Tuning a minibinder against a bacterial antitoxin

The target is a bacterial antitoxin, or possibly one domain of it. Its binding site is mostly helical, a hydrophobic strip with charged residues toward either end.

Target sequence: MDRISVNPQIHFGKPCIALTRITVQSVLELLNEGLSFAEIIQDYYPDLQVEDIRACLQYAIALVAAEDVHLALANS

Starting minibinder, 87 residues: GSDLIDEILERDPELLPFGERWKELVKKALEEVDEKGEIDPETKKEMEKVIVEIVDEANLDAETAIELFKEFKEVIMERLKEVVKKR

The two are predicted to dock like this:
Amino acid sequence: MDRISVNPQIHFGKPCIALTRITVQSVLELLNEGLSFAEIIQDYYPDLQVEDIRACLQYAIALVAAEDVHLALANS
Amino acid sequence: GSDLIDEILERDPELLPFGERWKELVKKALEEVDEKGEIDPETKKEMEKVIVEIVDEANLDAETAIELFKEFKEVIMERLKEVVKKR
């Protein structure tokens, strides 16, 4: 079951958590600021599940595994 | 570089089982490259999951987690060049 969706009408096609407008990039930026999964949910996105955050990270890693051209999505 | 997993483990000894699993999967991936010239998709998926678990357990930042996977890719690409050269 895909928790990450790409819709050209939402954030110009940036990958987002399904049924939300929360981008994978936004979640990764919070992880890079040092927040735990629980802190991201508690302080920023209370409607998310831990599985949503795990999916964001797995999506970014899978892009690195597939092709170098997709690395910009994980790092931006 | 090549020791990023060891640096992570020194900081957080509670990660030792995940670090050992990661190293086992790297060894398995290298064996698959030696035998088949590619990594099984199931091995790749398991490696992705282990990194996600390390981030969760250690509160590791996403940039470091991605760098760990990039280091692995570089090791695999170097081994593939050696395999192709011998074939």

Every structure here is computed, as is every verdict on binding; nothing is measured.

At the start, the binder's third and fourth helices lie against target L57, I61 and V64, with salt bridges to target R54 and D68. The loop between them passes target N32 and S36. A script picks mutations and applies them to the template, meaning the best design so far.

1. Q: Binder D56 rests on target F37 and forms a salt bridge with target R54. Is D56E an upgrade over the template? A: Yes, it is a predicted upgrade, and it becomes the template. E56 keeps both contacts, while binder E48 loses touch with target A62. The longer side chain may reach the arginine more comfortably.

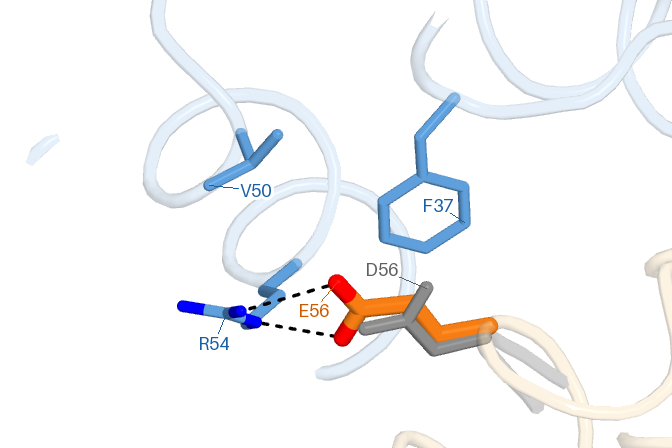
D56E beside target F37, V50 and R54, with the old side chain gray, the new one orange and target residues blue. Throughout, dashed lines are the polar contacts of just the one model drawn; the text counts only contacts that most of the models share.

2. Q: Binder E63 hydrogen-bonds to target N32 through its backbone, and also touches and hydrogen-bonds to target N75. With E63Q, would the binder hold on more firmly? A: No, about as firmly in the model, so the template stays. Q63 keeps the backbone bond and loses target N75, suggesting that contact adds little.

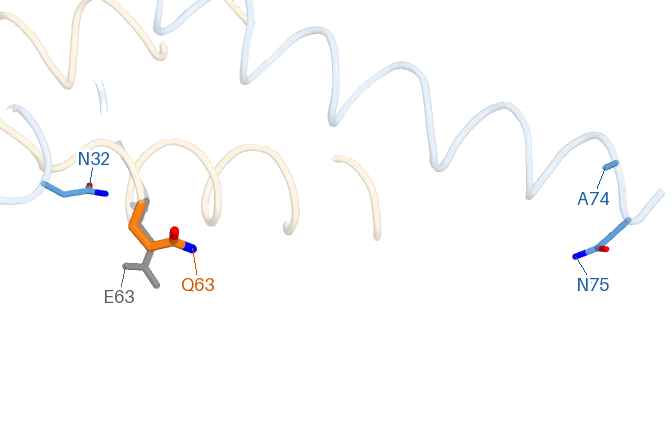
E63Q with target N32, A74 and N75.

3. Q: Binder A62 nestles against target L28 and L31, its backbone bonded to target N32. Is A62T a help, a hindrance or neither? A: A large predicted hindrance. No reliable bound arrangement emerges, so there are no new contacts to read. Threonine's branched, polar side chain probably fits poorly where a methyl group meets two leucines.

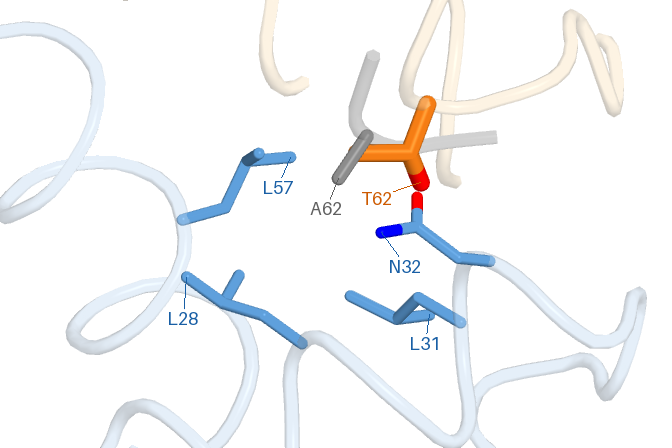
A62T with target L28, L31, N32 and L57.

4. Q: Binder V52 lies against target R54 and L57. What happens to binding with V52N? A: Predicted binding gets far weaker, and the binder cannot be placed with confidence. A likely cause is that a polar amide is a poor partner for leucine and the hydrocarbon stem of arginine.

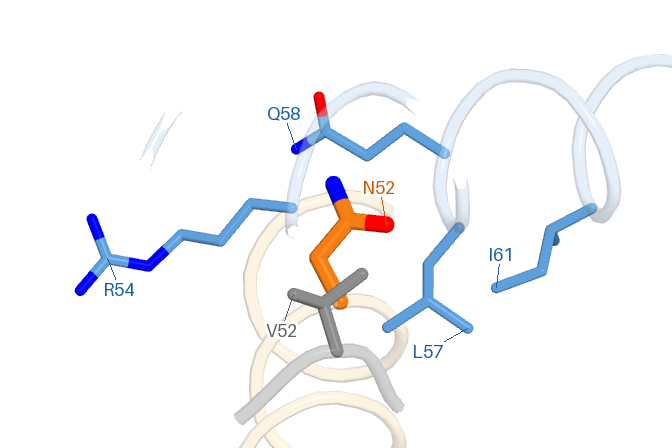
V52N laid onto the earlier design's pose, with target R54, L57, Q58 and I61.

5. Q: Binder A58, late in the third helix, has no lasting contact with the target. What does A58G do to affinity? A: It raises predicted affinity and joins D56E in the template. G58 makes no steady contact either, so contacts don't explain the gain. Glycine may ease the turn into the loop.

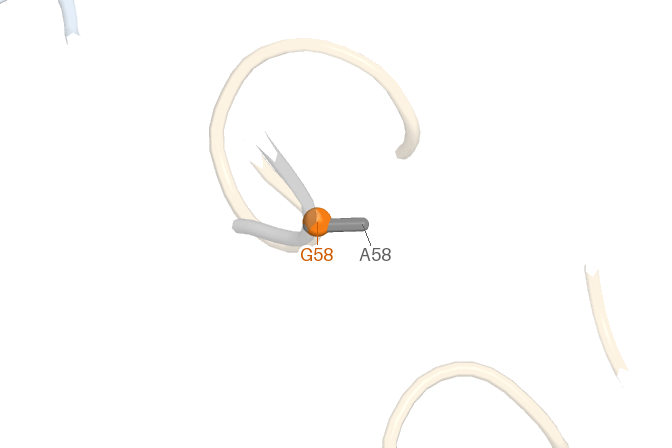
A58G, with no target residue close enough to draw.

6. Q: Binder E48 touches target I61, and binder E56 meets target F37 and R54. Does the E48D/E56R variant gain, keep or lose affinity? A: It is predicted to lose a great deal, with no convincing complex. Replacing a salt bridge with two facing arginines is a plausible cause, though the shorter binder D48 may contribute.

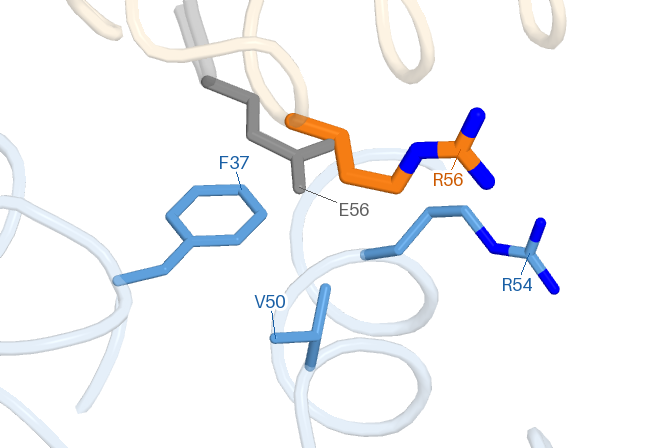
E56R with target F37, V50 and R54.

7. Q: Binder M77, in the fourth helix, only grazes target D68. Is M77Y an upgrade? A: No, the prediction is a sideways move, and methionine stays. Y77 leans on target V69, while binder K73 also reaches V69 and bonds to the backbone of target E67. Extra contacts at this edge apparently bring little net benefit.

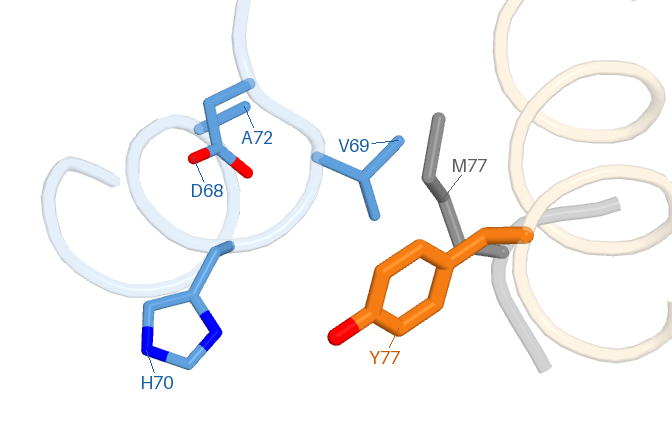
M77Y with target D68, V69, H70 and A72.

8. Q: Binder D61, in the loop, brushes target L31 and N32. Would D61T give a firmer hold? A: No, the modelled hold is less firm. T61 just skims target N32. Binder I66 gains target L57, but binder V55 loses target F37, and binder N59 loses its bond to target G34 and its packing against S36. The loop may shift, though the cause of the drop is unclear.

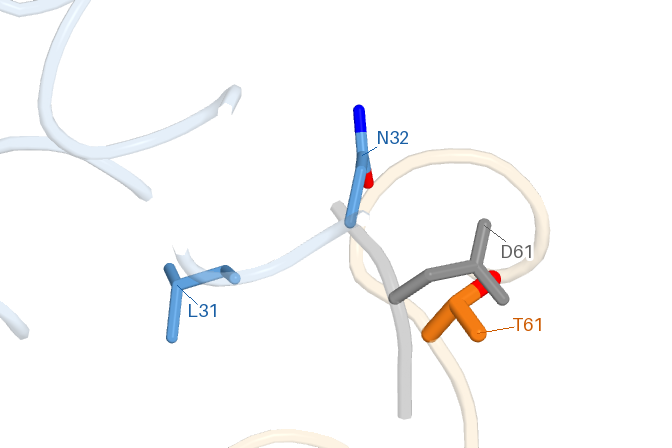
D61T with target L31 and N32.

9. Q: What is the verdict on D61I, at the same light contact with target L31 and N32: help, hindrance or neither? A: Neither, by prediction, so aspartate stays. I61 settles against target N32. Contacts appear with target L57, Q58 and A62, while others with target L28, G34 and F37 disappear, perhaps balancing out.

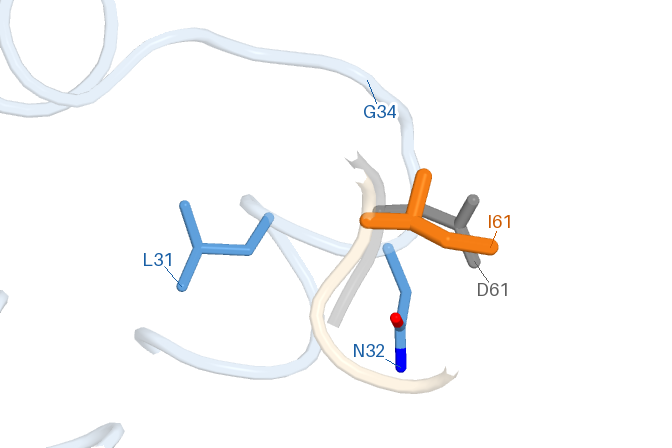
D61I with target L31, N32 and G34.

10. Q: Binder V55 touches target F37 and L57, while binder N59 lies on target S36 and bonds to the backbone of target G34 and S36. What happens with V55I/N59I? A: Computed binding gets much weaker, leaving no dependable placement. Isoleucine cannot make asparagine's side-chain hydrogen bonds, and added bulk at binder position 55 may crowd the interface. Either could be responsible.

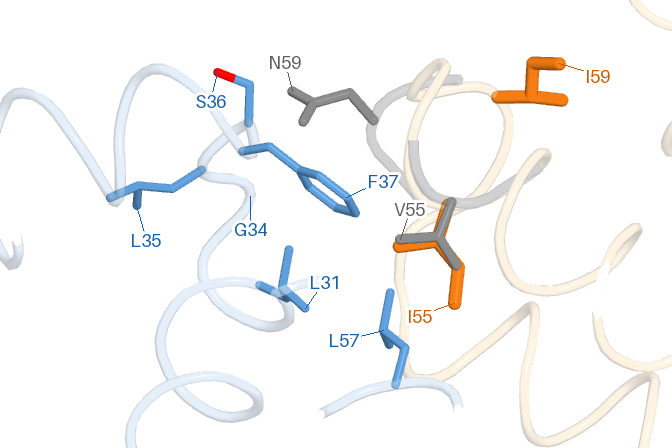
V55I/N59I with target L31, G34, S36, F37 and L57.

11. Q: Binder D61 still sits at the fringe of target L31 and N32. What does D61S do to affinity? A: It leaves predicted affinity about the same and is not kept. S61 contacts target N32, binder K73 gains a salt bridge to target E67, and binder V55 loses target F37. The aspartate's charge seems dispensable.

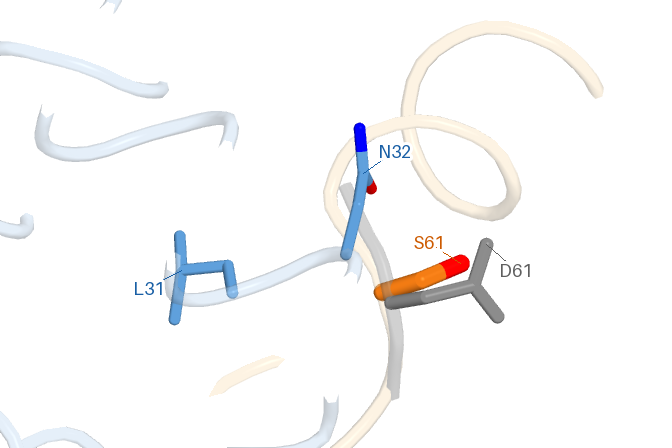
D61S with target L31 and N32.

12. Q: Binder D61 grazes target L31 and N32, and binder E63 bonds to N32 through its backbone. Does D61V/E63H gain, keep or lose affinity? A: It loses predicted affinity. V61 touches target N32 and H63 keeps the backbone bond. Elsewhere, contacts are gained with target Q58, A60 and I61 and lost with target L28, G34 and F37. The neutral D61I shares those losses, so they don't explain the result, and neither mutation can be singled out.

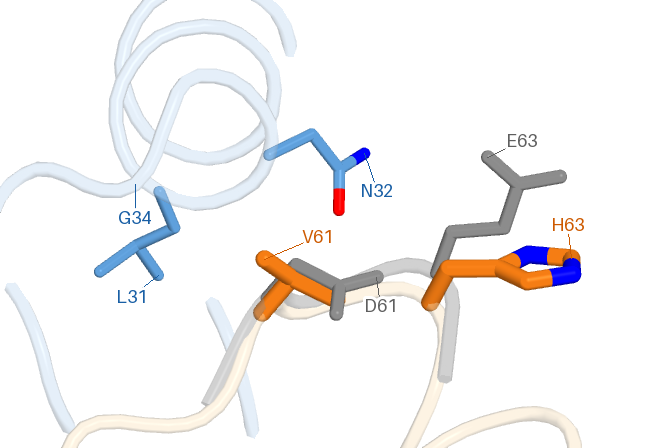
D61V/E63H with target L31, N32 and G34.

13. Q: Binder E63 holds target N32 by its backbone alone. Is E63N an upgrade? A: No, it is a computed sideways move, and the template stands. N63 keeps the bond and adds packing against target N32, while contacts with target G34, S36 and F37 are lost elsewhere. A backbone bond presumably asks little of the side chain.

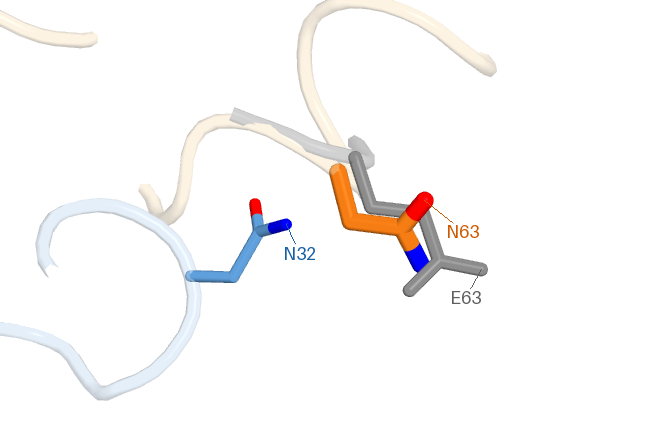
E63N with target N32.

14. Q: Binder E56 meets target F37 and R54, and binder A62 meets target L28, L31 and N32. Would E56G/A62W hold the target more firmly? A: No, far less firmly by prediction, with no trustworthy bound structure. Glycine removes the salt-bridging side chain, and tryptophan probably overfills a spot where even threonine fares badly. Their effects cannot be separated here.

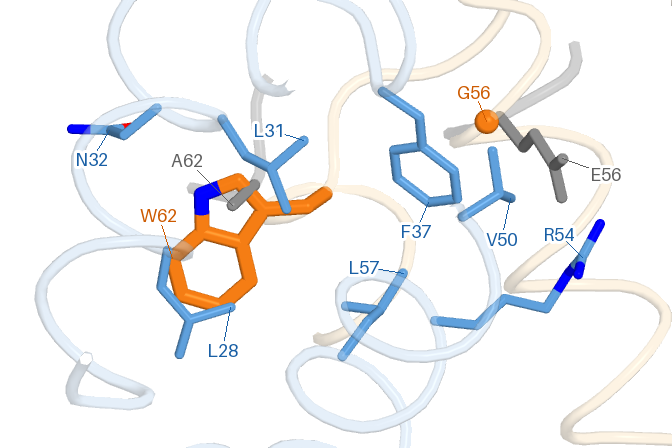
E56G/A62W with target L28, L31, N32, F37 and R54.

15. Q: D61Q lengthens the binder loop residue that skims target L31 and N32. Is it a help, a hindrance or neither? A: Neither, in the model, and it is not carried forward. Q61 rests on target N32 and bonds to its backbone. Contacts with target Q58, A60 and I61 appear, and binder V55 loses target F37. A hydrogen bond at the rim may merely replace one with water.

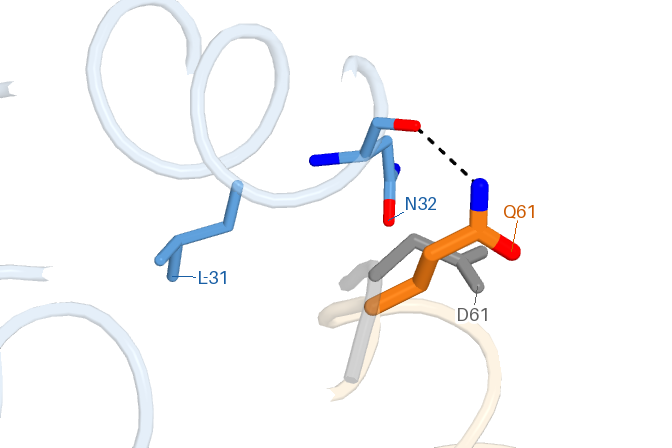
D61Q with target L31 and N32.

16. Q: Binder V52 is tucked against target R54 and L57. What happens if we go with V52Y? A: Expected binding falls steeply, and the model finds no clear way to seat the binder. The ring is probably too large. Together with V52N, this suggests the position needs a side chain both compact and nonpolar.

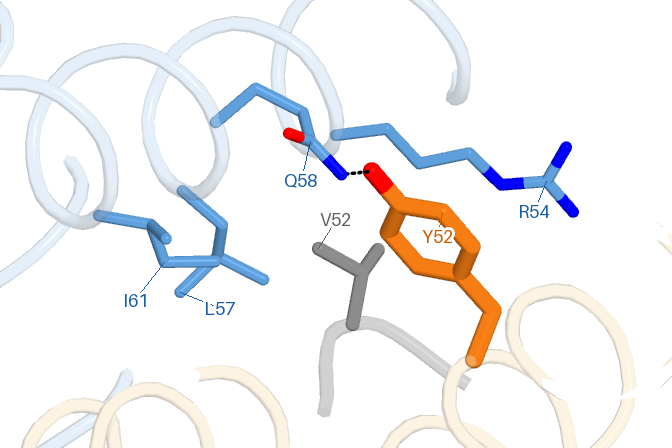
V52Y with target R54, L57, Q58 and I61.

17. Q: In the fourth helix, binder I66 lightly brushes target A60 and V64, and binder K70 lies on V64. What does I66L/K70R do to affinity? A: It raises predicted affinity, and both mutations enter the template. L66 fits against target L57, A60 and I61, while R70 keeps target V64 and adds a salt bridge to target E67. Some contacts with target G34, S36 and F37 go. Leucine's shape may suit the hydrophobic strip and arginine's reach the glutamate, but neither is tested alone.

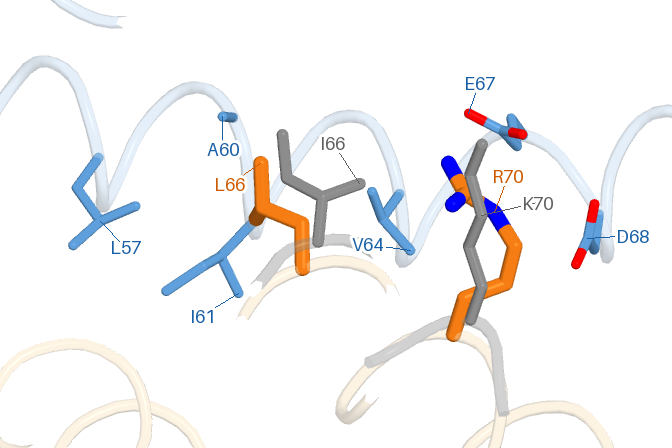
I66L/K70R with target L57, A60, I61, V64, E67 and D68.

18. Q: Binder E56 meets target F37 and R54. Binder K73 bonds to the backbone of target V64 and A65 and lies against target A65, D68 and V69. Does E56I/K73Y gain, keep or lose affinity? A: It loses heavily in the prediction, and no credible complex emerges. Removing charged side chains at both ends of the interface probably costs important polar contacts, though each mutation's share is unknown.

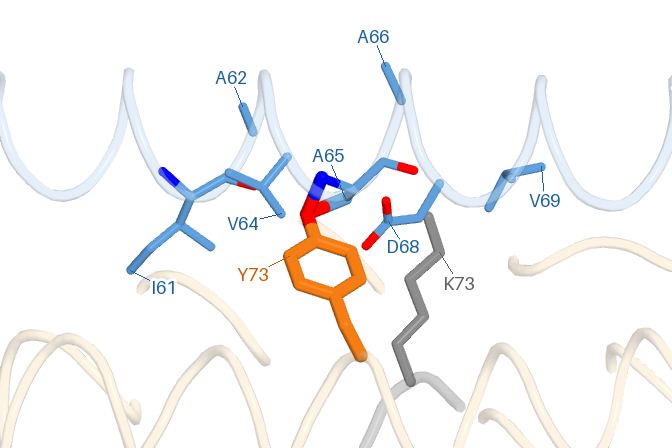
K73Y with target I61, V64, A65, D68 and V69.

The best design overall is D56E/A58G/I66L/K70R, from design 17. It is predicted to bind far better than the start, with a confidently modelled interface.

Final sequence: GSDLIDEILERDPELLPFGERWKELVKKALEEVDEKGEIDPETKKEMEKVIVEIVEEGNLDAETALELFREFKEVIMERLKEVVKKR

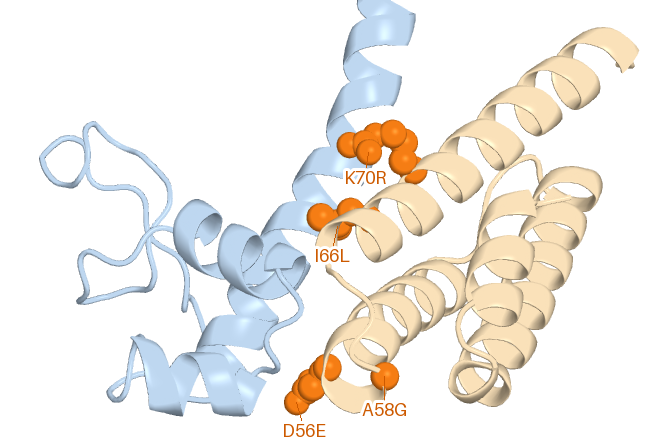
The final complex, with the target pale blue, the binder pale orange and side chains that differ from the start as orange spheres.

So what does this target want? The predictions favor a close-fitting nonpolar surface over target L57, A60, I61 and V64, supplied by binder I51, V52, V55, L66 and F69. They favor compact valine at binder position 52, and little alanine at 62 against target L31.

Around that core, they favor complementary charges: binder E56 facing target R54, and binder R70 and K73 near target E67 and D68, with the lysine bonding to the target's backbone. The backbone of binder residues 62 and 63 holds target N32, and glycine is preferred to alanine at binder position 58. Binder positions 61, 63 and 77 accept some substitutions without predicted gain, although D61T and D61V/E63H set binding back in the model.

The predictions argue most strongly against larger or polar side chains at binder positions 52 and 62. They also disfavor V55I/N59I and every design that removes the acid at binder position 56, though that evidence comes only from paired mutations.